The target was a ricin B lectin domain-containing protein from Orbiliaceae.

Target sequence: MPPTYSAPVLQSGTYIITSVSTNLKVSRTLGEDKSLLPKKVFVLPAKEQASTWDVTRNRDGTYILKNKGSPVVEIEDKLFAQLTGPPLETRWKVSSVYWHGADQWIIETPSGSDGWLLKDDPAADKDELKQVDVGPLIANLSLPPQYPAYERFRFTRVRATVG

Starting minibinder, 76 residues: MARDEDGSRYRIRLIDARLRREDIDGRDVVTIAGSHELYQDDGVVWRSENSTVRFALDEDESAELAEELLEALAAQ

Predicted starting complex, target first:
């Protein structure tokens, strides 16, 4: 479909985030240690309980993405929730890639230098949880750009039930 | 030549963008950093503002689009 209208804009709210390539939920785990060190953000197995995300759209159009109350940041090419520590960049650019399907987004640093992706690591222990990577996003050459599924994420709004 | 069934359909118009050719993880990539217009013939216009897009050139999927990007890179 040719893009003759404004791209969808992700609204602030509470969401479940899933990886398009795996259809699994993105979250911190319940079994984290009690330290205040940064906590890894994983793609969780289907049986494991995931936390929802608090998504806040800033005035400048960037986003703060919180899981279990802490904003996520890039540390050494990986996604972490920062509980304490020095001021790291907590803003993300979340852009619709609607041409791949409804509810699909890419998530990048404000400059676009890096974005969320699931890198294939053939040396990884298959029993370990897969941490979300942060690195340059690369599209296949076409118009519109074709992003591989491991670079795309769905945001599914969590509806509050009216009691 | 699957991407262009009607001839030269794709155009890239750089408004305020820089192109860079670089190797990322062993892939041959052209990065468009900044404001640009990407459009298809027949009046379709795709506009991107303050965005960065990286295209893999090591995929043989869109030779005409690749040529357009490389010509733009050489011209800047």
């Amino acid at each position: 479909m040719p893009p003759t209208y404004s791209a969808p804009v992700l609204q602030s709210g509470t969401y479940i985030i899933t990886s398009v390539s795996t259809n699994l939920k993105v979250s911190r785990t319940l079994g984290e240690d009690k330290s205040l060190l940064p906590k890894k953000v994983f793609v969780l197995p289907a049986k494991e309980q995931a936390s929802t995300w608090d998504v806040t759209r800033n005035r400048d159009g960037t986003y703060i993405l919180k899981n279990k109350g802490s904003p996520v940041v890039e540390i050494e090419d990986k996604l972490f929730a920062q509980l304490t520590g020095p001021p790291l960049e907590t803003r993300w650019k979340v852009s619709s890639v609607y041409w791949h399907g409804a509810d699909q987004w890419i998530i990048e640093t404000p400059s676009g230098s890096d974005g969320w992706l699931l890198k294939d690591d053939p040396a990884a222990d298959k029993d370990e949880l897969k941490q979300v990577d942060v690195g340059p996003l690369i599209a296949n050459l076409s118009l519109p750009p074709q992003y591989p599924a491991y670079e795309r994420f769905r945001f599914t709004r969590v509806r509050a039930t009216v009691g | 030549m699957a991407r262009d069934e009607d001839g030269s359909r794709y155009r890239i118009r750089l408004i305020d963008a820089r192109l860079r050719r670089e190797d990322i993880d062993g892939r041959d990539v052209v990065t468009i950093a900044g404001s640009h217009e990407l459009y298809q013939d027949d009046g379709v216009v795709w506009r991107s503002e303050n965005s960065t897009v990286r295209f893999a050139l090591d995929e043989d999927e869109s030779a005409e689009l690749a040529e357009e990007l490389l010509e733009a890179l050489a011209a800047q």

Every structure and every effect on binding described here was computed, and none was measured.

## Mutant 1: Phe55 and Leu65

Modeling suggested that changing the binder's phenylalanine 55 to valine and leucine 65 to phenylalanine cost it much of its affinity. Phe55, on strand 5, had rested against the target's Ala139, Asn140, Leu141 and Pro145, whereas valine only grazed Ala139. On the binder's helix, Phe65 kept target Ser142 and Leu143 but lost Leu141. Uncovering this largely hydrophobic loop was a plausible cause, though neither substitution could be blamed alone. The starting design remained the template.

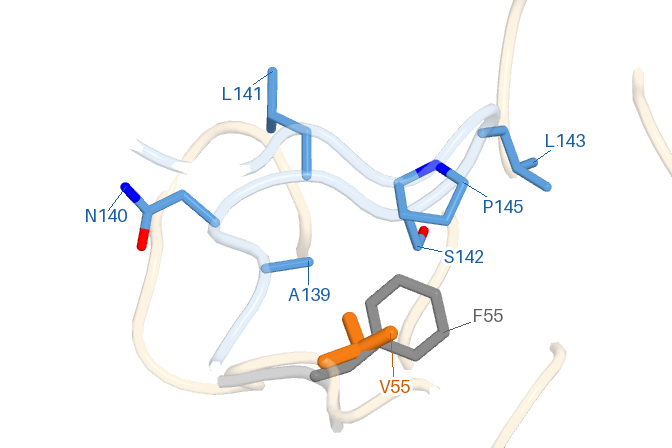
Phenylalanine 55 to valine, with the old side chain gray, the new one orange, and target residues including Ala139, Leu141 and Pro145 blue. Each close-up shows one of several predicted models, with close polar atoms joined by dashes; some don't hold up in repeat predictions, and the text doesn't count them.

## Mutant 2: Trp46

Changing tryptophan 46 to phenylalanine on strand 4 was predicted to favor binding. Tryptophan had leaned on the target's Tyr98 and Trp99. Phenylalanine kept Trp99 and reached Leu143 and Pro145, suggesting that the smaller ring fitted better against that nonpolar stretch of loop. This mutant became the template.

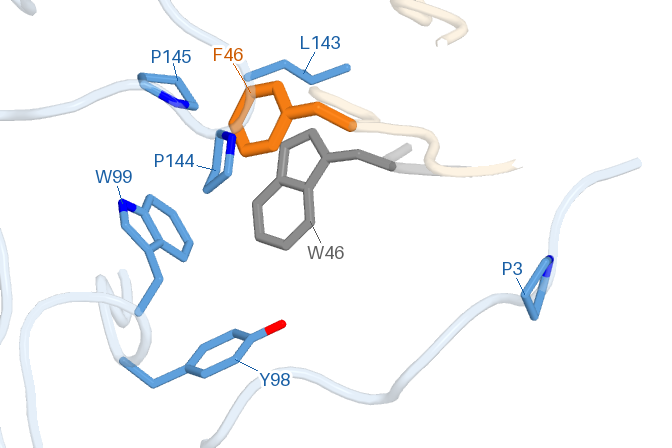
Tryptophan 46 to phenylalanine, with target Tyr98, Trp99, Leu143 and Pro145.

## Mutant 3: Tyr10 and Leu38

Carrying tyrosine 10 to phenylalanine and leucine 38 to valine, the binder formed a modeled interaction about as strong as the template's. Both positions, in a loop and on strand 3 respectively, still met target Leu143, and Phe10 also reached Pro144. The extra nonpolar contact brought no clear benefit, and the pair was set aside.

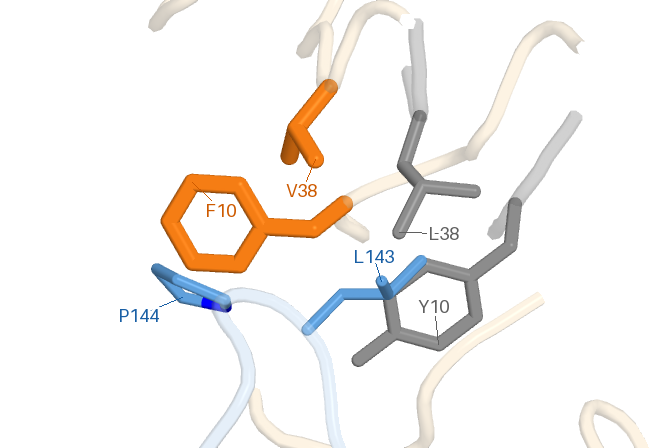
Tyrosine 10 to phenylalanine and leucine 38 to valine near target Leu143 and Pro144, with the old binder laid onto the new pose.

## Mutant 4: Val29 and Ala56

Swapping valine 29 to tryptophan and alanine 56 to methionine left a far weaker predicted binder, with no reliable placement on the target. Val29, on strand 2, had touched target Ile138, while Ala56, on strand 5, had shared a backbone hydrogen bond with target Ala139. Either larger side chain may have crowded this close approach.

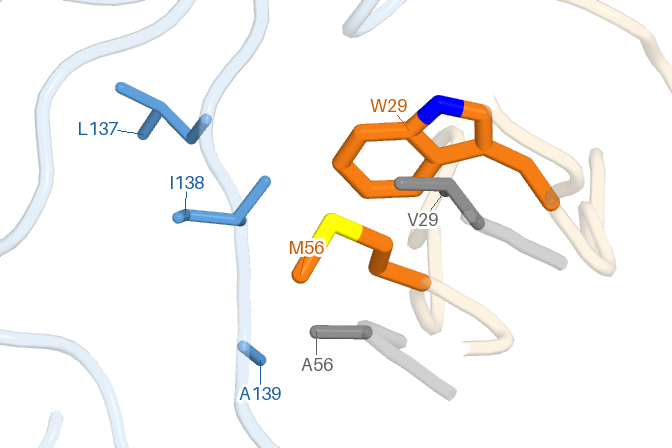
Valine 29 to tryptophan and alanine 56 to methionine, with target Leu137, Ile138 and Ala139.

## Mutant 5: Arg27

Modeling suggested that the binder retained its affinity upon changing arginine 27 to glutamine. The strand 2 arginine had lain against target Ile138, which glutamine only brushed. Neither that contact nor the positive charge seemed essential, and the template stayed as it was.

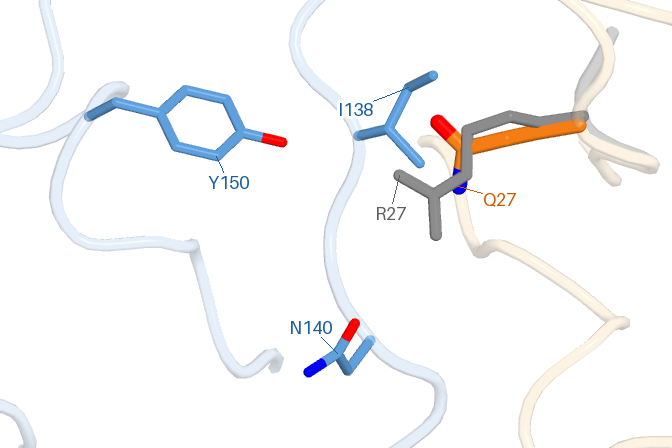
Arginine 27 to glutamine, with target Ile138, Asn140 and Tyr150.

## Mutant 6: Arg54

Changing arginine 54 to tryptophan on strand 5 was predicted to disfavor binding heavily. Arginine had hydrogen-bonded to the backbone of target Gly112, Ser113 and Leu137 and lain along Pro136 to Ile138, while its own backbone paired with Ala139. It thus linked two target loops. Tryptophan probably could not reproduce that network, and the mutant had no dependable bound arrangement.

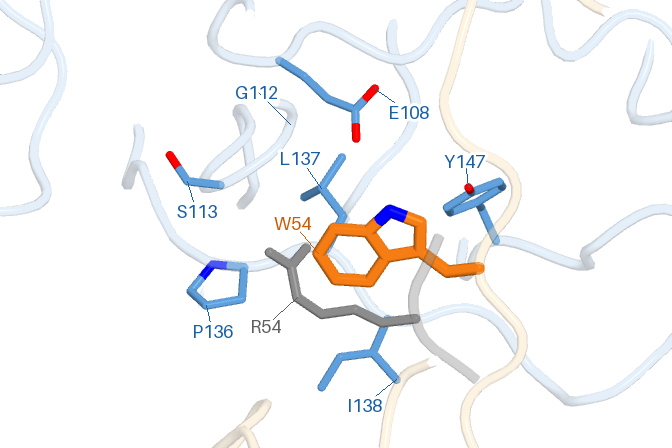
Arginine 54 to tryptophan, laid onto the template's pose, with target Gly112, Ser113 and Pro136 to Ile138.

## Mutant 7: Arg54 again

With arginine 54 changed to methionine, the computed interaction was far weaker than the template's, and the binder's position was again uncertain. Methionine is long and flexible, but its side chain donates no hydrogen bonds. That pointed to the loss of arginine's polar tip, beyond any problem with tryptophan's bulk.

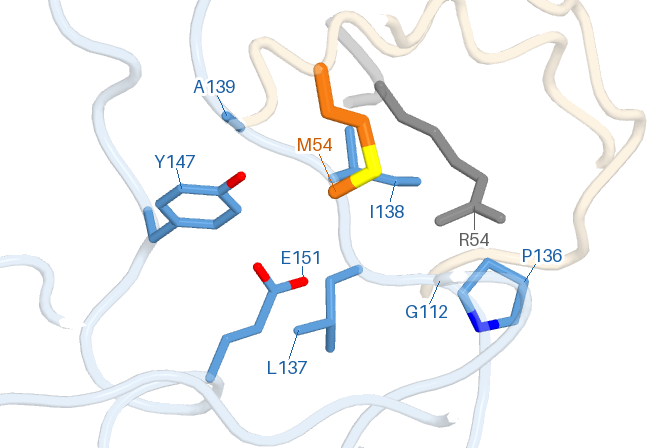
Arginine 54 to methionine, laid onto the template's pose, with target Gly112 and Pro136 to Ala139.

## Mutant 8: Val53

Swapping valine 53 to tryptophan produced a weaker binder in the prediction. The strand 5 valine had only skimmed target Pro145 and Tyr147. Tryptophan settled against Pro145, but the binder's neighboring Arg54 lost its hydrogen bond to target Leu137, and its Glu61 lost contact with Leu141. The large ring may have nudged the strand out of position.

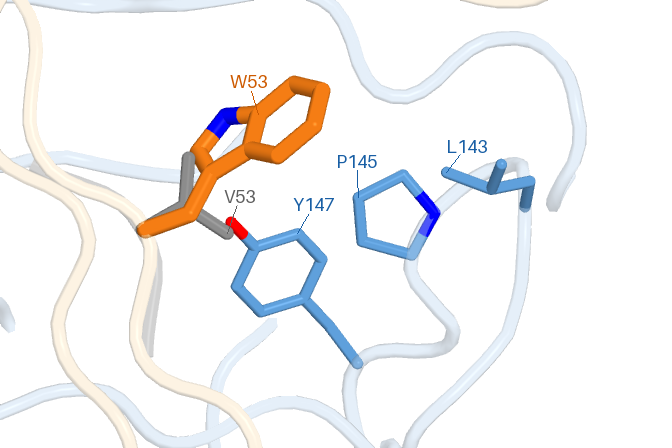
Valine 53 to tryptophan, with target Leu143, Pro145 and Tyr147.

## Mutant 9: Ser51 and Arg54

Upon changing serine 51 to valine and arginine 54 to isoleucine, modeled affinity fell sharply, and no trustworthy complex emerged. The loop serine had made only glancing contact with target Lys93 and Ser111. Given the single substitutions at position 54, losing arginine's hydrogen bonds was the likelier cause, although valine's effect was not isolated.

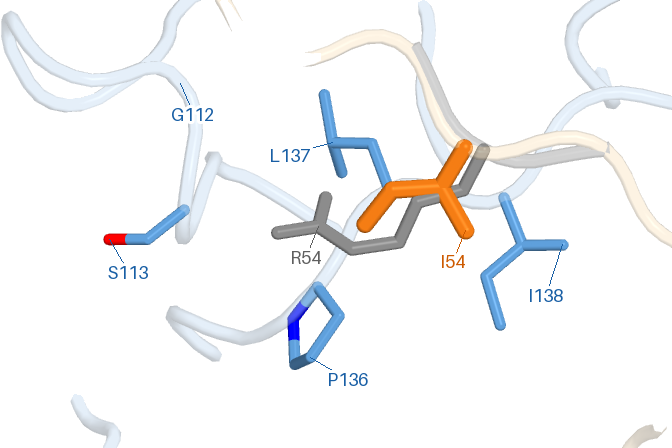
Arginine 54 to isoleucine, with target Gly112, Ser113 and Pro136 to Ile138.

## Mutant 10: Thr52 and Arg54

Together, threonine 52 to serine and arginine 54 to tyrosine strongly disfavored predicted binding and left the docking unresolved. Thr52, on strand 5, had hydrogen-bonded to the backbone of target Ser111 and touched Gly112. Serine preserves that hydroxyl, so suspicion again fell mainly on removing arginine.

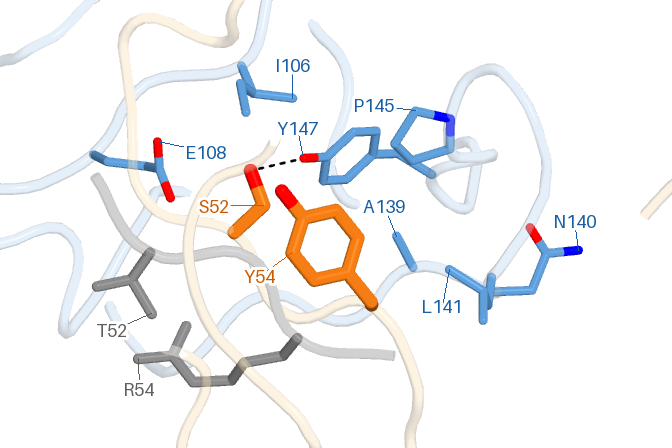
Arginine 54 to tyrosine and threonine 52 to serine, with target residues including Glu108, Ala139 and Tyr147.

## Mutant 11: Leu38 and Ser62

Carrying leucine 38 to isoleucine and serine 62 to aspartate, the binder formed a stronger predicted interaction than the template did. Position 38 still sat against target Leu143, and loop position 62 still just reached Leu141. Elsewhere, the binder's Thr52 gained a backbone-to-backbone hydrogen bond with target Ser111, hinting at a subtle reseating that this pair could not assign to either substitution. Both were carried into the new template.

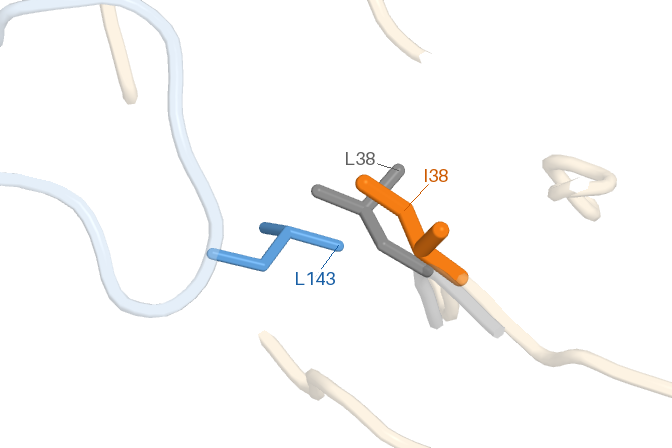
Leucine 38 to isoleucine, with target Leu143.

## Mutant 12: Asp25

Swapping aspartate 25 to alanine was predicted to leave a weaker binder. This loop aspartate had lightly touched target Lys119, perhaps with some charge attraction, while alanine had no consistent partner. The binder's Arg27 also slipped off target Ile138, and its Phe46 off Leu143 and Pro145. New contacts from binder Tyr10, Ile12 and Ile38 apparently did not compensate.

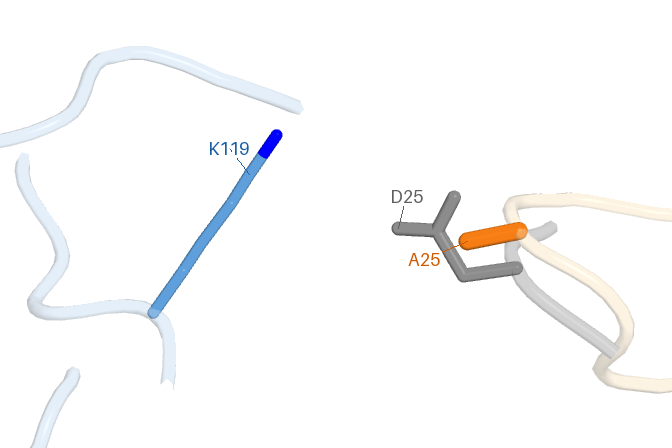
Aspartate 25 to alanine, with target Lys119.

## Mutant 13: Arg9 and Ile38

Modeling indicated a loss of affinity upon changing arginine 9 to threonine and isoleucine 38 to leucine. Loop position 9 had no lasting target contact in either form, and position 38 kept target Leu143. The binder's Phe46, however, traded Leu143 for Trp99, so the effect may have been indirect.

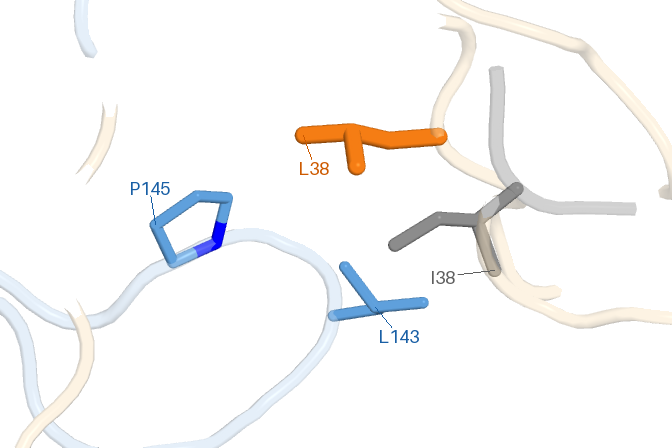
Isoleucine 38 to leucine, with target Leu143 and Pro145.

## Mutant 14: Glu61

Changing glutamate 61 to aspartate had a neutral influence on computed binding. The loop glutamate had brushed target Asn140, Leu141 and Ser142, and the shorter aspartate brushed only Leu141. Such marginal contacts seemed to matter little, and the template kept glutamate.

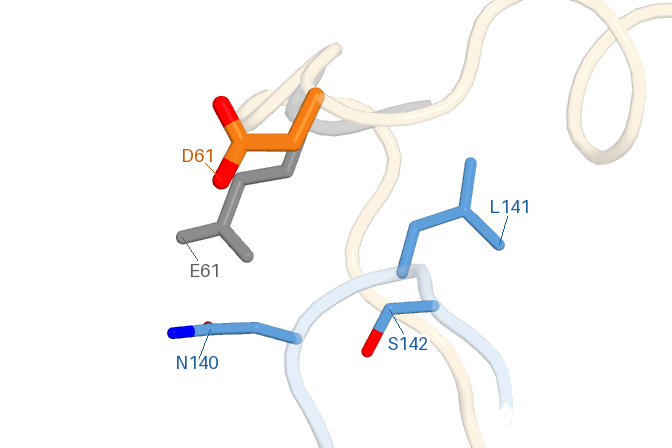
Glutamate 61 to aspartate, with target Asn140, Leu141 and Ser142.

## Mutant 15: Arg27 and Glu61

With arginine 27 changed to alanine and glutamate 61 to proline, the modeled interaction roughly matched the template's. Ala27 gave up target Ile138, while the binder's Pro61 and Leu69 came to rest on target Leu141. These shifts may have canceled out or each been small. Neither substitution was kept.

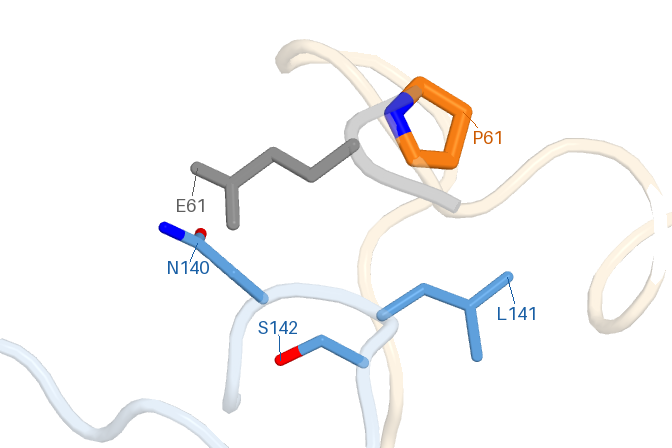
Glutamate 61 to proline, with target Asn140, Leu141 and Ser142.

## Mutant 16: Ile38

Reverting isoleucine 38 to leucine on its own left a weaker predicted binder. Leucine touched target Pro145 as well as Leu143, but the binder's Phe46 lost both, and its Tyr10 lost Leu143. With Asp62 still present, this isolated a benefit from isoleucine, whose branching nearer the backbone may have left the surrounding rings room to pack.

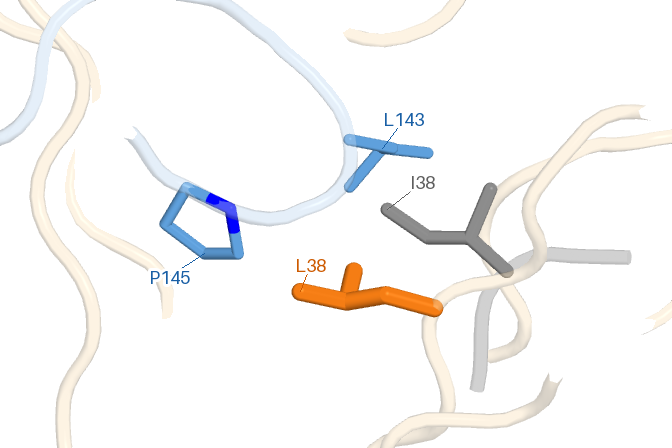
Isoleucine 38 to leucine, beside target Leu143 and Pro145.

## Mutant 17: Val53 and Asp62

Modeling suggested a large loss of affinity upon changing valine 53 to isoleucine and aspartate 62 to alanine. Valine had skimmed target Tyr147, whereas isoleucine pressed on Pro145, and Ala62 lost a faint contact with Leu141. The binder's Phe46 came away from target Leu143 and Pro145, and its Leu65 from Ser142. Extra bulk at position 53 may again have interfered, but removing aspartate could also have contributed.

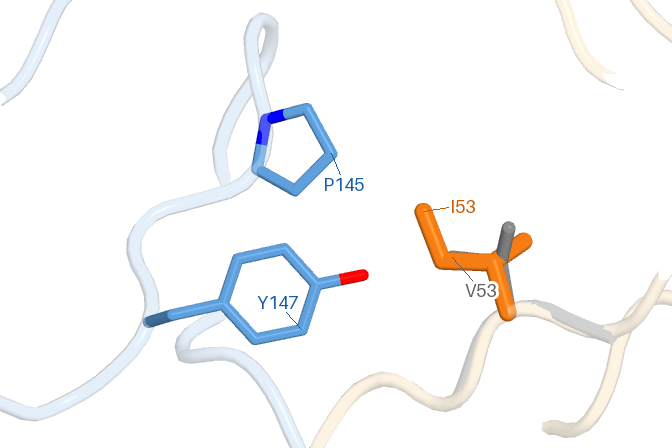
Valine 53 to isoleucine, with target Pro145 and Tyr147.

## Mutant 18: Asn50 and Leu65

Changing asparagine 50 to histidine and leucine 65 to phenylalanine disfavored binding in the model. Loop position 50 stayed at the edge of target Pro110 and Ser111 but no longer grazed Lys93. Phe65 covered target Leu141 to Leu143 as leucine had, while the binder's Phe46 lost Leu143. Crowding there was possible, though the substitutions were not separated.

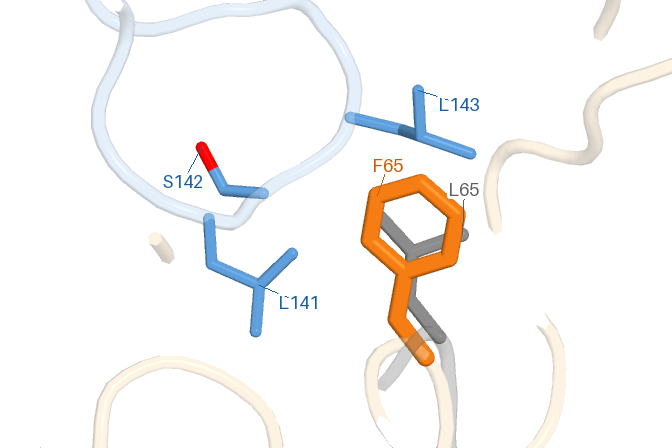
Leucine 65 to phenylalanine, with target Leu141, Ser142 and Leu143.

## Mutant 19: Met1

Carrying methionine 1 to glutamine, the binder formed a weaker computed interaction than the template. Neither residue at this chain end held a target contact. The binder's Phe46 lost target Leu143 while its Tyr10, Ile12 and Ile38 gained contacts on the same loop, but nothing in the contacts explained how the substitution would cause this.

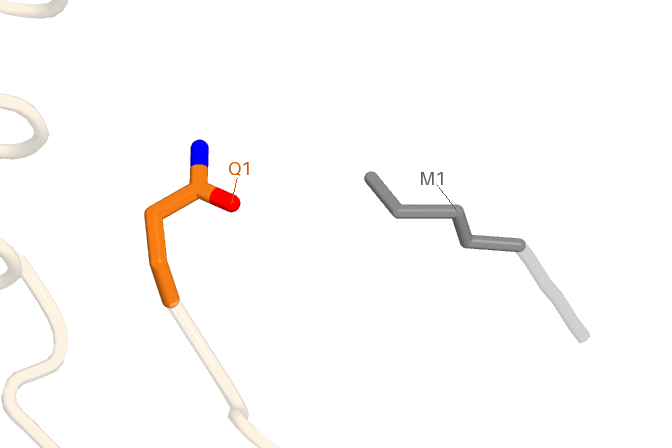
Methionine 1 to glutamine, with the old binder laid onto the new pose and no target residue close enough to draw.

## The final design

Mutant 11 was the best design overall, with a confidently modeled interface and better predicted binding than the start. It carried tryptophan 46 to phenylalanine, leucine 38 to isoleucine and serine 62 to aspartate.

Final sequence: MARDEDGSRYRIRLIDARLRREDIDGRDVVTIAGSHEIYQDDGVVFRSENSTVRFALDEDEDAELAEELLEALAAQ

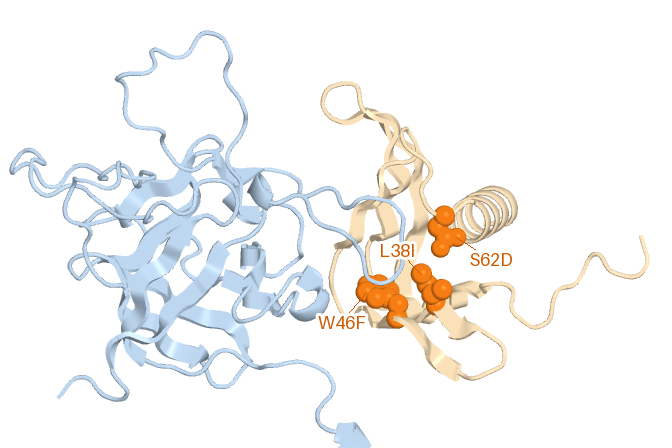
The final complex, with the target pale blue, the binder pale orange, and the substituted Ile38, Phe46 and Asp62 side chains as orange spheres.

## What this target wanted

The predictions favored a binder strand hydrogen-bonded to the target's loop backbone, with Thr52 meeting target Ser111, and Arg54 and Ala56 meeting target Ala139. Position 54 called for arginine, whose long side chain also bonded to target Gly112, Ser113 and Leu137. Every mutant with an aromatic or hydrophobic replacement fared far worse.

Around that strand, the predictions favored closely fitted nonpolar side chains. The binder's Ile24 and Val29 covered target Ile138, its Phe55 and Leu65 covered Leu141, and its Tyr10, Ile38 and Phe46 gathered around Leu143. Phenylalanine was preferred to tryptophan at 46, and isoleucine to leucine at 38. Every mutant of the final template with weaker predicted binding had lost the contact between Phe46 and target Leu143, a useful warning sign though not proof of cause.

Binder positions 27 and 61 tolerated the substitutions tried. The predictions argued against enlarging Val53, removing Asp25 or assuming that a noncontacting residue such as Met1 was free to change. From paired substitutions only, they also discouraged shrinking Phe55 or adding bulk at 29, 56 or 65. Above all, they favored preserving the Arg54 network and the fit around target Leu143 over simply adding contacts.